# Side-chain swaps in an antibody Fv modelled against an archaeal HTH marR-type domain-containing protein

Target, an archaeal HTH marR-type domain-containing protein: MGESLQEFFVNVKSAKILVNLSNPSTDNYASEISSNVGCTYSHTVRILHKFDDRGLVETNKEGRKKMIELTEDGRDIAQDLGDLIHSLQQAEN

Starting Fv (chains numbered sequentially and prefixed H: or L:, with target residues unprefixed): VH: QVQLVQSGAEVKKPGSSVKVSCKASGGNFEKAIFGWVRQAPGQGLEWVGSVVLILGWTNYARKFQGRVTITADKSSNIAYMELTSLRFEDTAVYYCARSGDDDDDDDDEGSIPFGAVWGQGTTVTVSS VL: QSALTQPPSASGSPGQSVTISCTGTYNEVRNLHEVSWYQQHAGKVPKLMIFEASKRPSGVPDRFSGSKSGNTASLTVSGLQAEDEADYYCSSLLPSEDIGVFGGGTKLTVL

In silico complex, binder last:
């Protein structure tokens, strides 16, 4: 009714975080990820841990910065999620 | 209910070190973020650093990089902040604070706050 | 010199509304991220009043509200009461460093 098709089918912050990580125009720091998807930093780090546990992301420390990178498996899933989100958005138009 | 109890006041000489402890009771220690905040006499709040236990990350404010080490002992539920090469301007009350708890994974629950619980503060005085 | 600027003081009479601003001065930040507001009574520990710019933790009265637009956040205290007299600090995350910063604080006086 007032809910988009994306919100109806893909309503998990984890999906949004994974797709955000695949966007080449975004910085992949936890604080930037949390801002981009509308999660608190505290919640974002819990989700990133779940991704790390399942081999979907890796963290790289470069000086003071903690960068998040998708693994091959993570990128494949993020692509499929992004395609699904795009299809849902197209169906609403 | 999560509670944080900090170690007692310390008087230190310039050039020495101090290690402040923050004992947590209740809640899920291993999922927490612990932050350290200080307040010099008559001054505002200032971030020192944090530990993100679930990922094993530590973050330090630039001002303290190289002088501060933040650790935690999961077996005793104690977080620590150690500050070395103490100066007179390090005289302050040092607080620990932690993230709130979350006991479900619902999508709308992306709002775990930080700073939900604070320790009572530990006064560190640096004098000759 | 904080990267977040707050007015040093604010005041209001009982029953009125007071708004405290918090503006980011960090040139590389277009928007404040995860703004929090803390209340500190004299000699006491800070207490979280607002997080994520506008959300209230359990136990905080709904007369405390927050908002954000770009790099400016606001804390509004409506129905002002004597016990609201305290120092108020905003806090935000620094970009790319995963560490917070505090504003300089605002002393709220209830007249």
């Amino acid at each position: 009714m007032g809910e988009s098709l994306q919100e109806f089918f893909v309503n998990v912050k984890s999906a949004k975080i994974l797709v955000n990580l695949s966007n080449p125009s975004t910085d992949n720091y936890a604080s930037e990820i949390s801002s981009n998807v509308g999660c608190t930093y505290s919640h974002t780090v819990r989700i990133l841990h779940k991704f790390d546990d399942r081999g979907l992301v890796e963290t790289n420390k470069e000086g003071r910065k903690k960068m998040i990178e998708l693994t091959e498996d993570g990128r494949d899933i993020a692509q499929d999620l992004g395609d699904l989100i795009h299809s849902l958005q197209q169906a609403e138009n | 209910q999560v509670q944080l109890v900090q170690s007692g006041a310390e008087v230190k000489k310039p050039g020495s070190s101090v290690k402040v402890s923050c004992k947590a009771s209740g809640g899920n220690f291993e999922k927490a973020i612990f932050g350290w905040v200080r307040q010099a006499p008559g001054q505002g709040l200032e971030w020192v650093g944090s530990v993100v236990l679930i990922l094993g990350w530590t973050n330090y404010a630039r001002k303290f990089q190289g002088r501060v080490t933040i650790t935690a002992d999961k077996s005793s539920n104690i977080a620590y902040m150690e500050l070395t090469s103490l100066r007179f301007e390090d005289t302050a009350v040092y607080y620990c604070a932690r993230s709130g708890d979350d006991d479900d994974d619902d999508d709308d629950e992306g709002s775990i706050p930080f700073g939900a619980v604070w320790g009572q503060g530990t006064t560190v005085t640096v004098s000759s | 010199q904080s990267a977040l600027t707050q007015p040093p003081s604010a005041s209001g009479s009982p029953g009125q509304s007071v708004t405290i601003s918090c503006t980011g001065t960090y040139n590389e930040v277009r928007n404040l991220h995860e703004v929090s507001w803390y209340q500190q009574h004299a000699g006491k520990v800070p207490k979280l009043m607002i997080f994520e710019a506008s959300k209230r933790p359990s136990g905080v009265p709904d007369r405390f509200s927050g908002s954000k637009s770009g790099n400016t956040a606001s804390l509004t205290v409506s129905g002002l009461q004597a016990e609201d007299e305290a120092d108020y600090y905003c806090s935000s995350l620094l970009p790319s460093e995963d560490i917070g910063v505090f504003g300089g604080g605002t002393k709220l006086t209830v007249l």

All structures and outcomes were predicted by computation, and none was tested experimentally.

## CDR-H2 and neighbouring loops

The first mutant was H:L55G/H:D108S. H:L55 lay against V45, L48 and H49, while H:D108 only grazed N11. The pair was predicted to be detrimental to binding. H:G55 made a backbone hydrogen bond to K66, but H:T58 lost its own, and H:I54 left V45. Removing the side chain altogether may have loosened CDR-H2, although the effect of H:D108S was not separated.

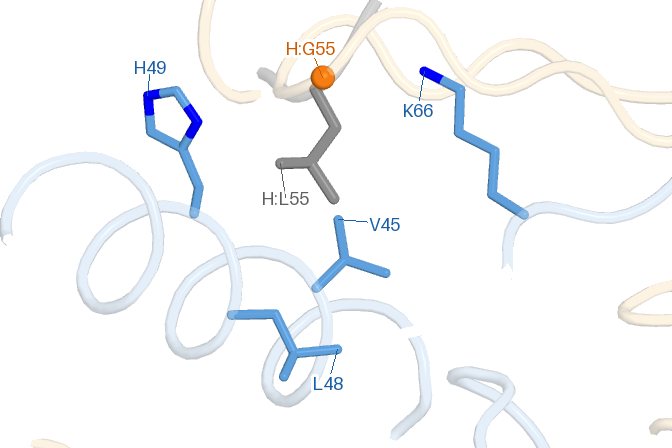
H:L55G beside target V45, L48, H49 and K66, with the old side chain gray, the new one orange and target residues blue. In every panel, a dashed line is a polar contact in that particular model; only those that persist from model to model count as bonds in the text.

In H:I112N/L:H33Q, the isoleucine had no stable contact, and the histidine touched S34 and S35, hydrogen-bonding to the former. This mutant was expected to bind about as tightly as the incumbent, the best design so far, which was still the starting Fv. H:N112 formed a backbone hydrogen bond to S42, and L:Q33 retained only S35. The gain and loss may have offset each other.

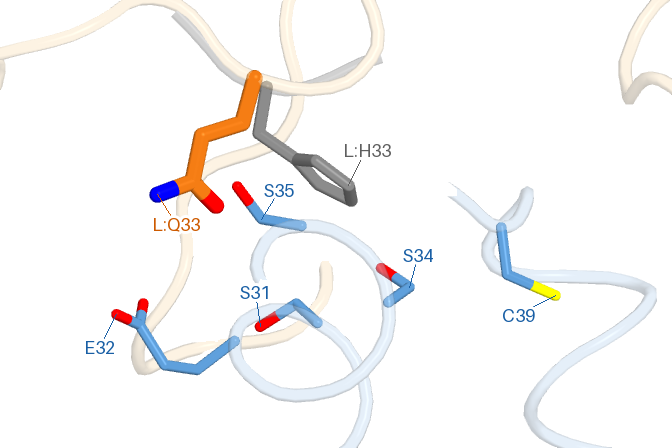
L:H33Q with target S31, E32, S34, S35 and C39.

L:E52M/L:L93P replaced a glutamate resting on T40 and a leucine resting on S31 and Y41. With these swaps in place, modelled binding stayed about the same, and the incumbent was kept. L:M52 extended to C39 as well as T40, whereas L:P93 made no lasting contact, suggesting an even trade of packing.

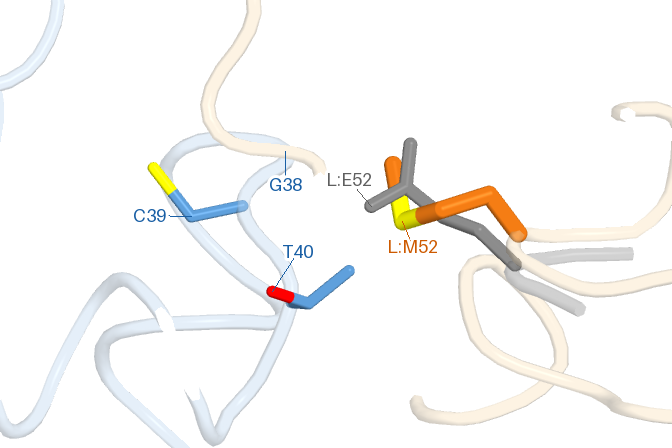
L:E52M with target G38, C39 and T40.

H:I33R/H:I54D changed two isoleucines. H:I33 sat against Y41 and S42, and H:I54 covered V45, R46 and H49, with a backbone hydrogen bond to H49. The prediction was a severe impairment of binding. The mutant could not be placed reliably on the target, so its contacts were unknown. Burying charges against a largely nonpolar helix face was a likely cause, but neither swap was tested alone.

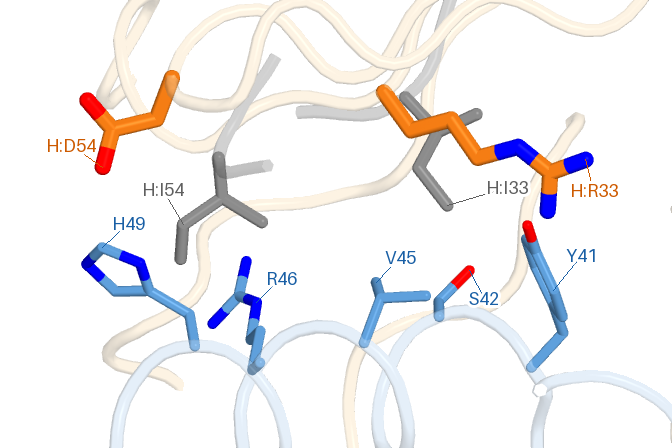
H:I54D and H:I33R laid onto the incumbent's pose, with target Y41, S42, V45, R46 and H49.

H:S99G removed a CDR-H3 side chain that just brushed S42. Relative to the incumbent, it was computed to be roughly neutral and was not retained. The glycine had no persistent contact, while H:D108 gained a hydrogen bond to H43. The serine had apparently contributed little.

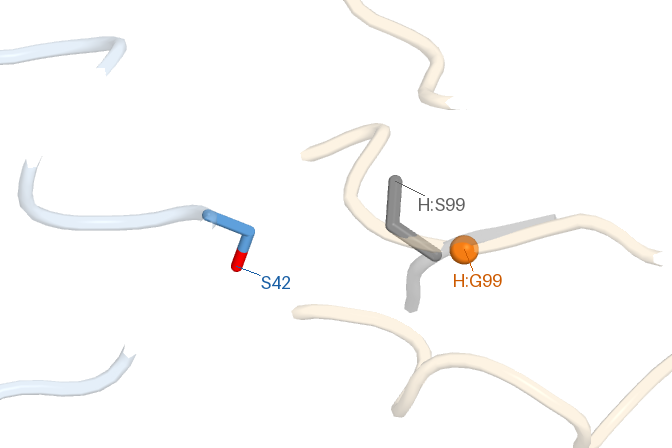
H:S99G with target S42.

## CDR-L1 and CDR-L3

L:H33L/L:S96K altered the histidine at S34 and S35, together with a serine that touched Y29 and made a backbone hydrogen bond to S31. These swaps were predicted to benefit binding, and the mutant became the incumbent. L:L33 packed against S31 instead. L:K96 kept the serine's contacts and reached D27 to form a salt bridge. The longer charged side chain plausibly helped, though the leucine may have shared the credit.

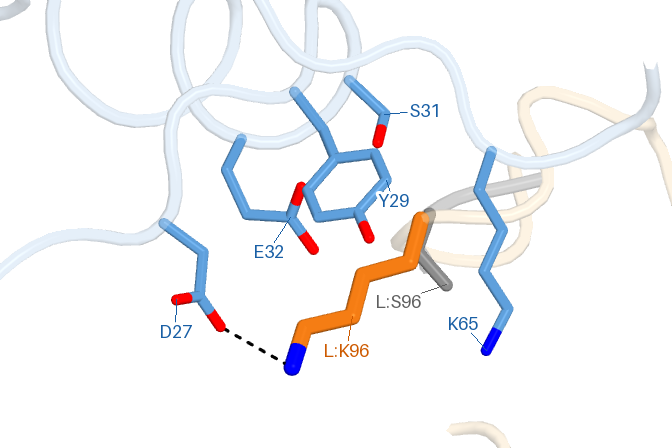
L:S96K with target D27, Y29, S31, E32 and K65.

L:N31T/L:K96E reversed that new charge and replaced an asparagine in marginal contact with S35. The mutant was expected to bind about as tightly as the incumbent, so the lysine stayed. L:T31 made no stable contact. L:E96 sat near the like charge of D27 but formed a salt bridge with K65, keeping Y29 and the S31 bond. With partners of both signs nearby, this site seemed to accept either charge.

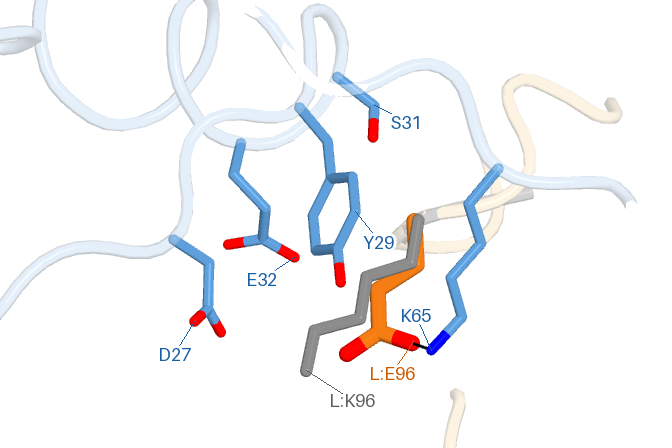
L:K96E with target D27, Y29, S31, E32 and K65.

In L:E97I/L:D98Y, the glutamate had formed a salt bridge with R64, and the aspartate had hydrogen-bonded to S31 and Y41. With both replaced, modelled binding was worse. L:I97 lost touch with the target, and L:Y98 lay against Y41 without either hydrogen bond. Nonpolar contact probably could not make up for the polar interactions, although the two losses were not distinguished.

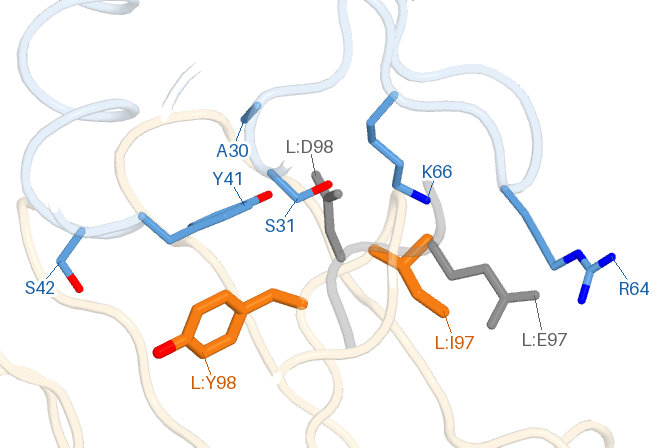
L:D98Y and L:E97I with target A30, S31, Y41, S42, R64 and K66.

## Loops around the target helix from Y41 to H49

H:S99D replaced the serine that, in this incumbent, lightly touched S42 and R46. The swap was predicted to improve binding and was carried forward. The aspartate hydrogen-bonded to S42 and formed a salt bridge with R46. As the only change, it accounted for the gain, probably because a short acid could reach both partners where serine and glycine had engaged neither firmly.

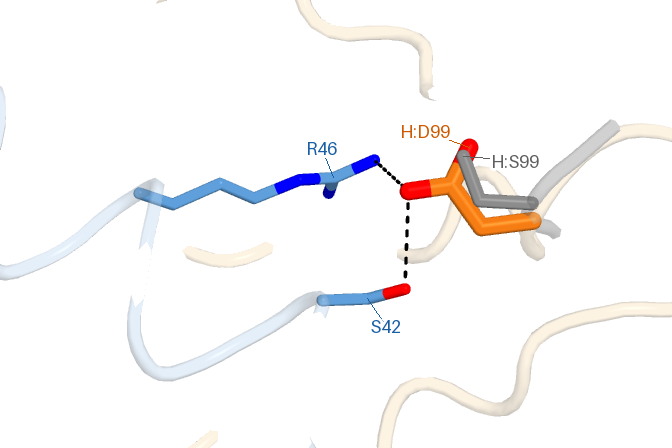
H:S99D with target S42 and R46.

L:E34Y changed a glutamate that lay against T40 and Y41 and hydrogen-bonded to the Y41 backbone. Relative to the incumbent, it was computed to be strongly detrimental. The tyrosine kept only T40, while H:V52 lost Y41, and L:L33 and L:L93 lost S31. Backbone NH groups at the start of a helix lack partners within it, so the carboxylate likely supplied a cap that a bulky ring could not.

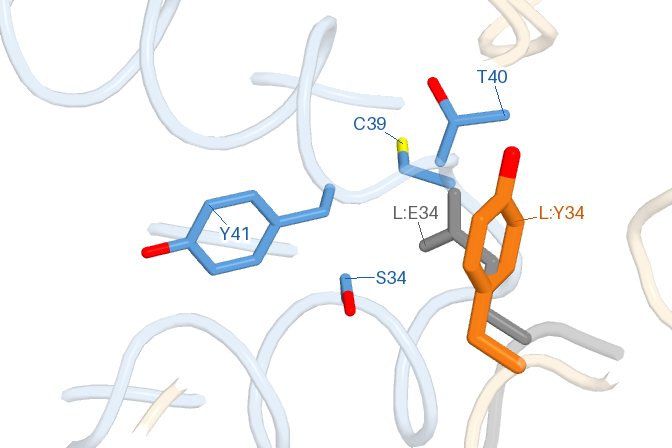
L:E34Y with target S34, C39, T40 and Y41.

H:I33V/H:L55T shortened the side chains resting on Y41 and S42 and on V45 and H49, respectively. The pair was predicted to be about neutral and was not adopted. H:V33 kept S42, and H:T55 only skimmed its former partners, while H:W57 picked up V45. Modest trimming appeared tolerable, perhaps because the tryptophan compensated.

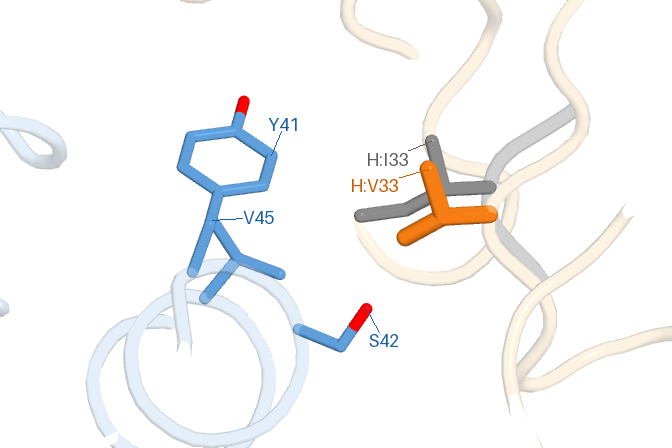
H:I33V with target Y41, S42 and V45.

In H:W57F/L:P95E, the tryptophan had contacted A30, T59, K66 and I68 and hydrogen-bonded to the N60 backbone. The proline had scarcely reached S31 and E32. This mutant was expected to bind far less tightly than the incumbent. H:F57 lost A30 and the N60 bond, and L:E95 gained a backbone hydrogen bond to S31. The smaller ring, lacking the indole NH, may have been responsible, but removing the proline could also have relaxed CDR-L3.

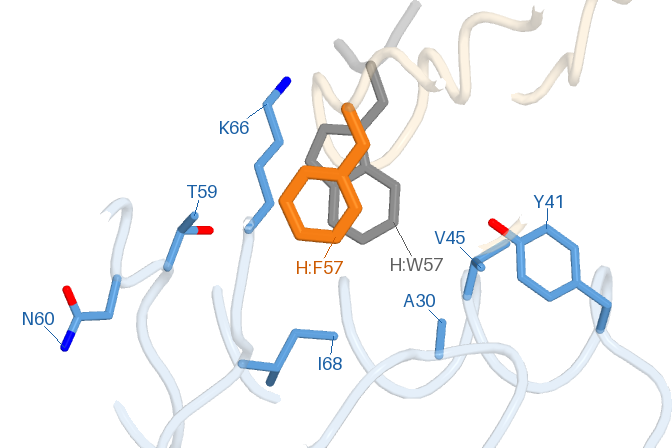
H:W57F with target A30, Y41, V45, T59, N60, K66 and I68.

H:I112T/L:E34F changed the glutamate at the Y41 backbone and an isoleucine that now packed against S42, H43 and R46, with a backbone hydrogen bond to T40. With these swaps, modelled binding was much worse. H:T112 retained only a faint contact with S42, and L:F34 shifted to S34 and S35. The lost Y41 bond echoed the tyrosine mutant, although reduced CDR-H3 packing may have added to the damage.

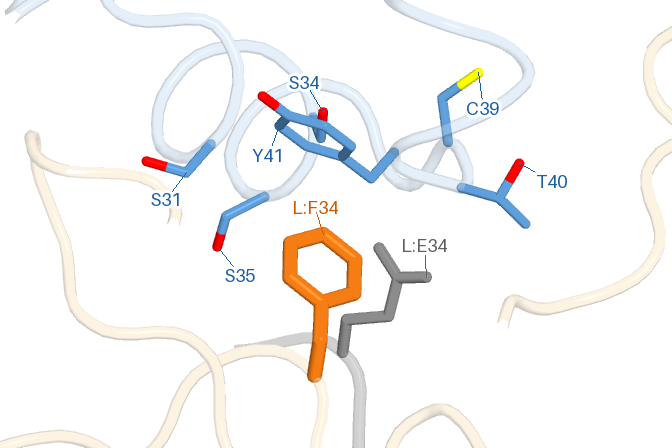
L:E34F, from the mutant with H:I112T, beside target S31, S34, S35, C39, T40 and Y41.

H:I54L/L:E34F paired the same light-chain swap with a change to the isoleucine on V45, R46 and H49. It was predicted to impair binding severely. H:L54 kept that packing but lost the backbone hydrogen bond to H49, and L:F34 lay against S31, S34 and S35. Every mutant with an aromatic residue in place of L:E34 had lost both the Y41 bond and the H:V52 contact with Y41, pointing to a shared cause.

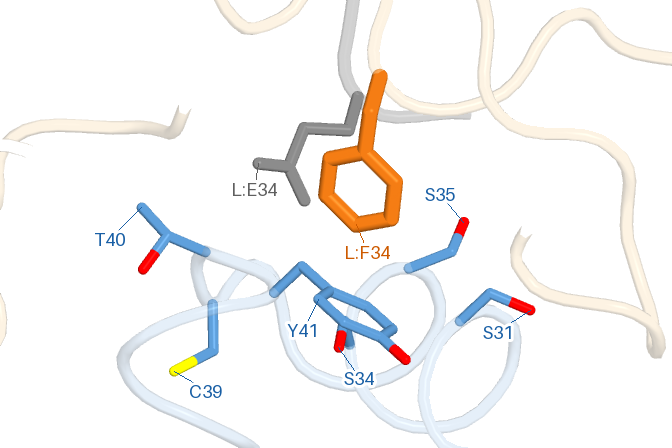
L:E34F, from the mutant with H:I54L, beside target S31, S34, S35, C39, T40 and Y41.

## CDR-L2 and the heavy-chain loops

H:T58E/L:E52Y replaced a threonine that by now hardly touched K66 and the glutamate resting on T40. Relative to the incumbent, the pair was computed to be beneficial, and it was carried forward. H:E58 made a backbone hydrogen bond to K66. L:Y52 spread across G38, C39 and T40 and hydrogen-bonded to the backbones of S34 and C39. A ring with a hydroxyl may have suited this loop better than the earlier methionine, which offered packing alone, though neither swap was isolated.

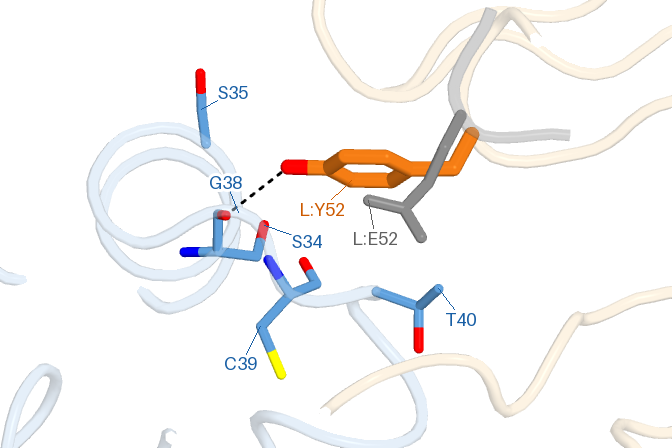
L:E52Y with target S34, S35, G38, C39 and T40.

H:D102P/H:D107R changed two CDR-H3 aspartates, the first against R46 and the second at the fringe of H43. The pair was predicted to be about neutral, and the incumbent stood. H:P102 still touched R46, and H:R107 had no settled contact. Neither aspartate had formed a salt bridge, which may explain why their charges seemed dispensable.

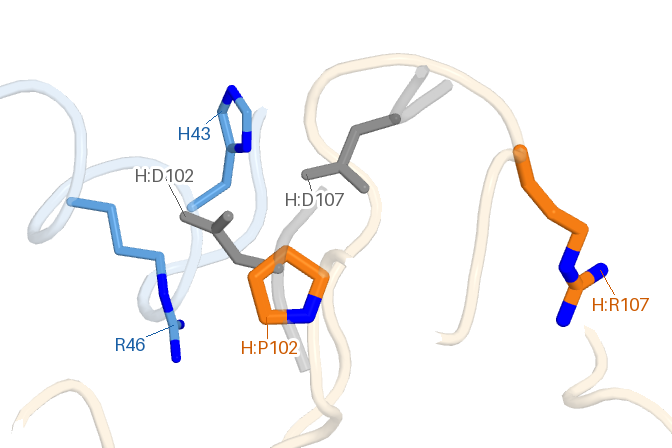
H:D102P and H:D107R with target H43 and R46.

H:D99Y/H:G100A altered the aspartate paired with R46 and the adjacent glycine, whose backbone hydrogen-bonded to the same arginine. The mutant was expected to bind far less tightly than the incumbent. H:Y99 touched only S42, H:A100 made no stable contact, and H:G110 lost a backbone hydrogen bond to T40. Earlier designs had managed with serine or glycine at H:99, so added bulk at either position probably distorted the loop, beyond the cost of the salt bridge.

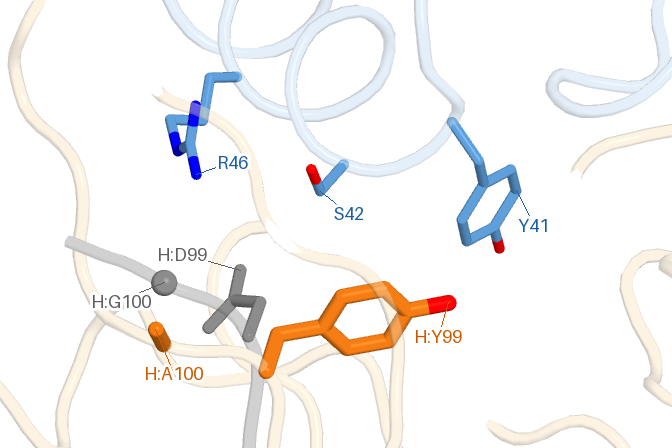
H:D99Y and H:G100A with target Y41, S42 and R46.

## The assembled interface

The best design combined H:T58E/H:S99D/L:H33L/L:E52Y/L:S96K. It was predicted to bind far better than the starting Fv, with a confidently modelled interface.

Final Fv: VH: QVQLVQSGAEVKKPGSSVKVSCKASGGNFEKAIFGWVRQAPGQGLEWVGSVVLILGWENYARKFQGRVTITADKSSNIAYMELTSLRFEDTAVYYCARDGDDDDDDDDEGSIPFGAVWGQGTTVTVSS VL: QSALTQPPSASGSPGQSVTISCTGTYNEVRNLLEVSWYQQHAGKVPKLMIFYASKRPSGVPDRFSGSKSGNTASLTVSGLQAEDEADYYCSSLLPKEDIGVFGGGTKLTVL

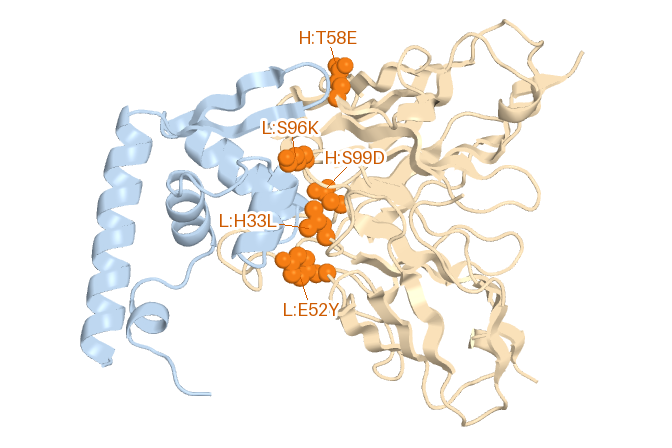
The final complex, with the target pale blue, the binder pale orange and side chains that differ from the start as orange spheres.

The predictions favored short or flexible acids at the central helix: L:E34 to hydrogen-bond to the Y41 backbone, and H:D99 to engage S42 and R46. These had the clearest support, each having been tested by a single swap.

The remaining preferences came from paired swaps and were less certain. The helix face from Y41 to H49 suited nonpolar residues at H:33 and H:54, with H:I112 alongside and H:W57 spanning A30 and the neighbouring strands. Modest shortening at H:33 and H:55 was tolerated. Around this core, the models favored L:Y52 on the G38 to T40 loop, L:E97 against R64, L:D98 against Y41, and a long charged residue at L:96 that could reach D27 or K65.

They most clearly disfavored an aromatic residue at L:34. Other changes to avoid, each seen only in combination, were charges at H:33 and H:54, glycine at H:55, bulk at H:99 and H:100, replacement of the acids at L:97 and L:98, and a smaller ring at H:57.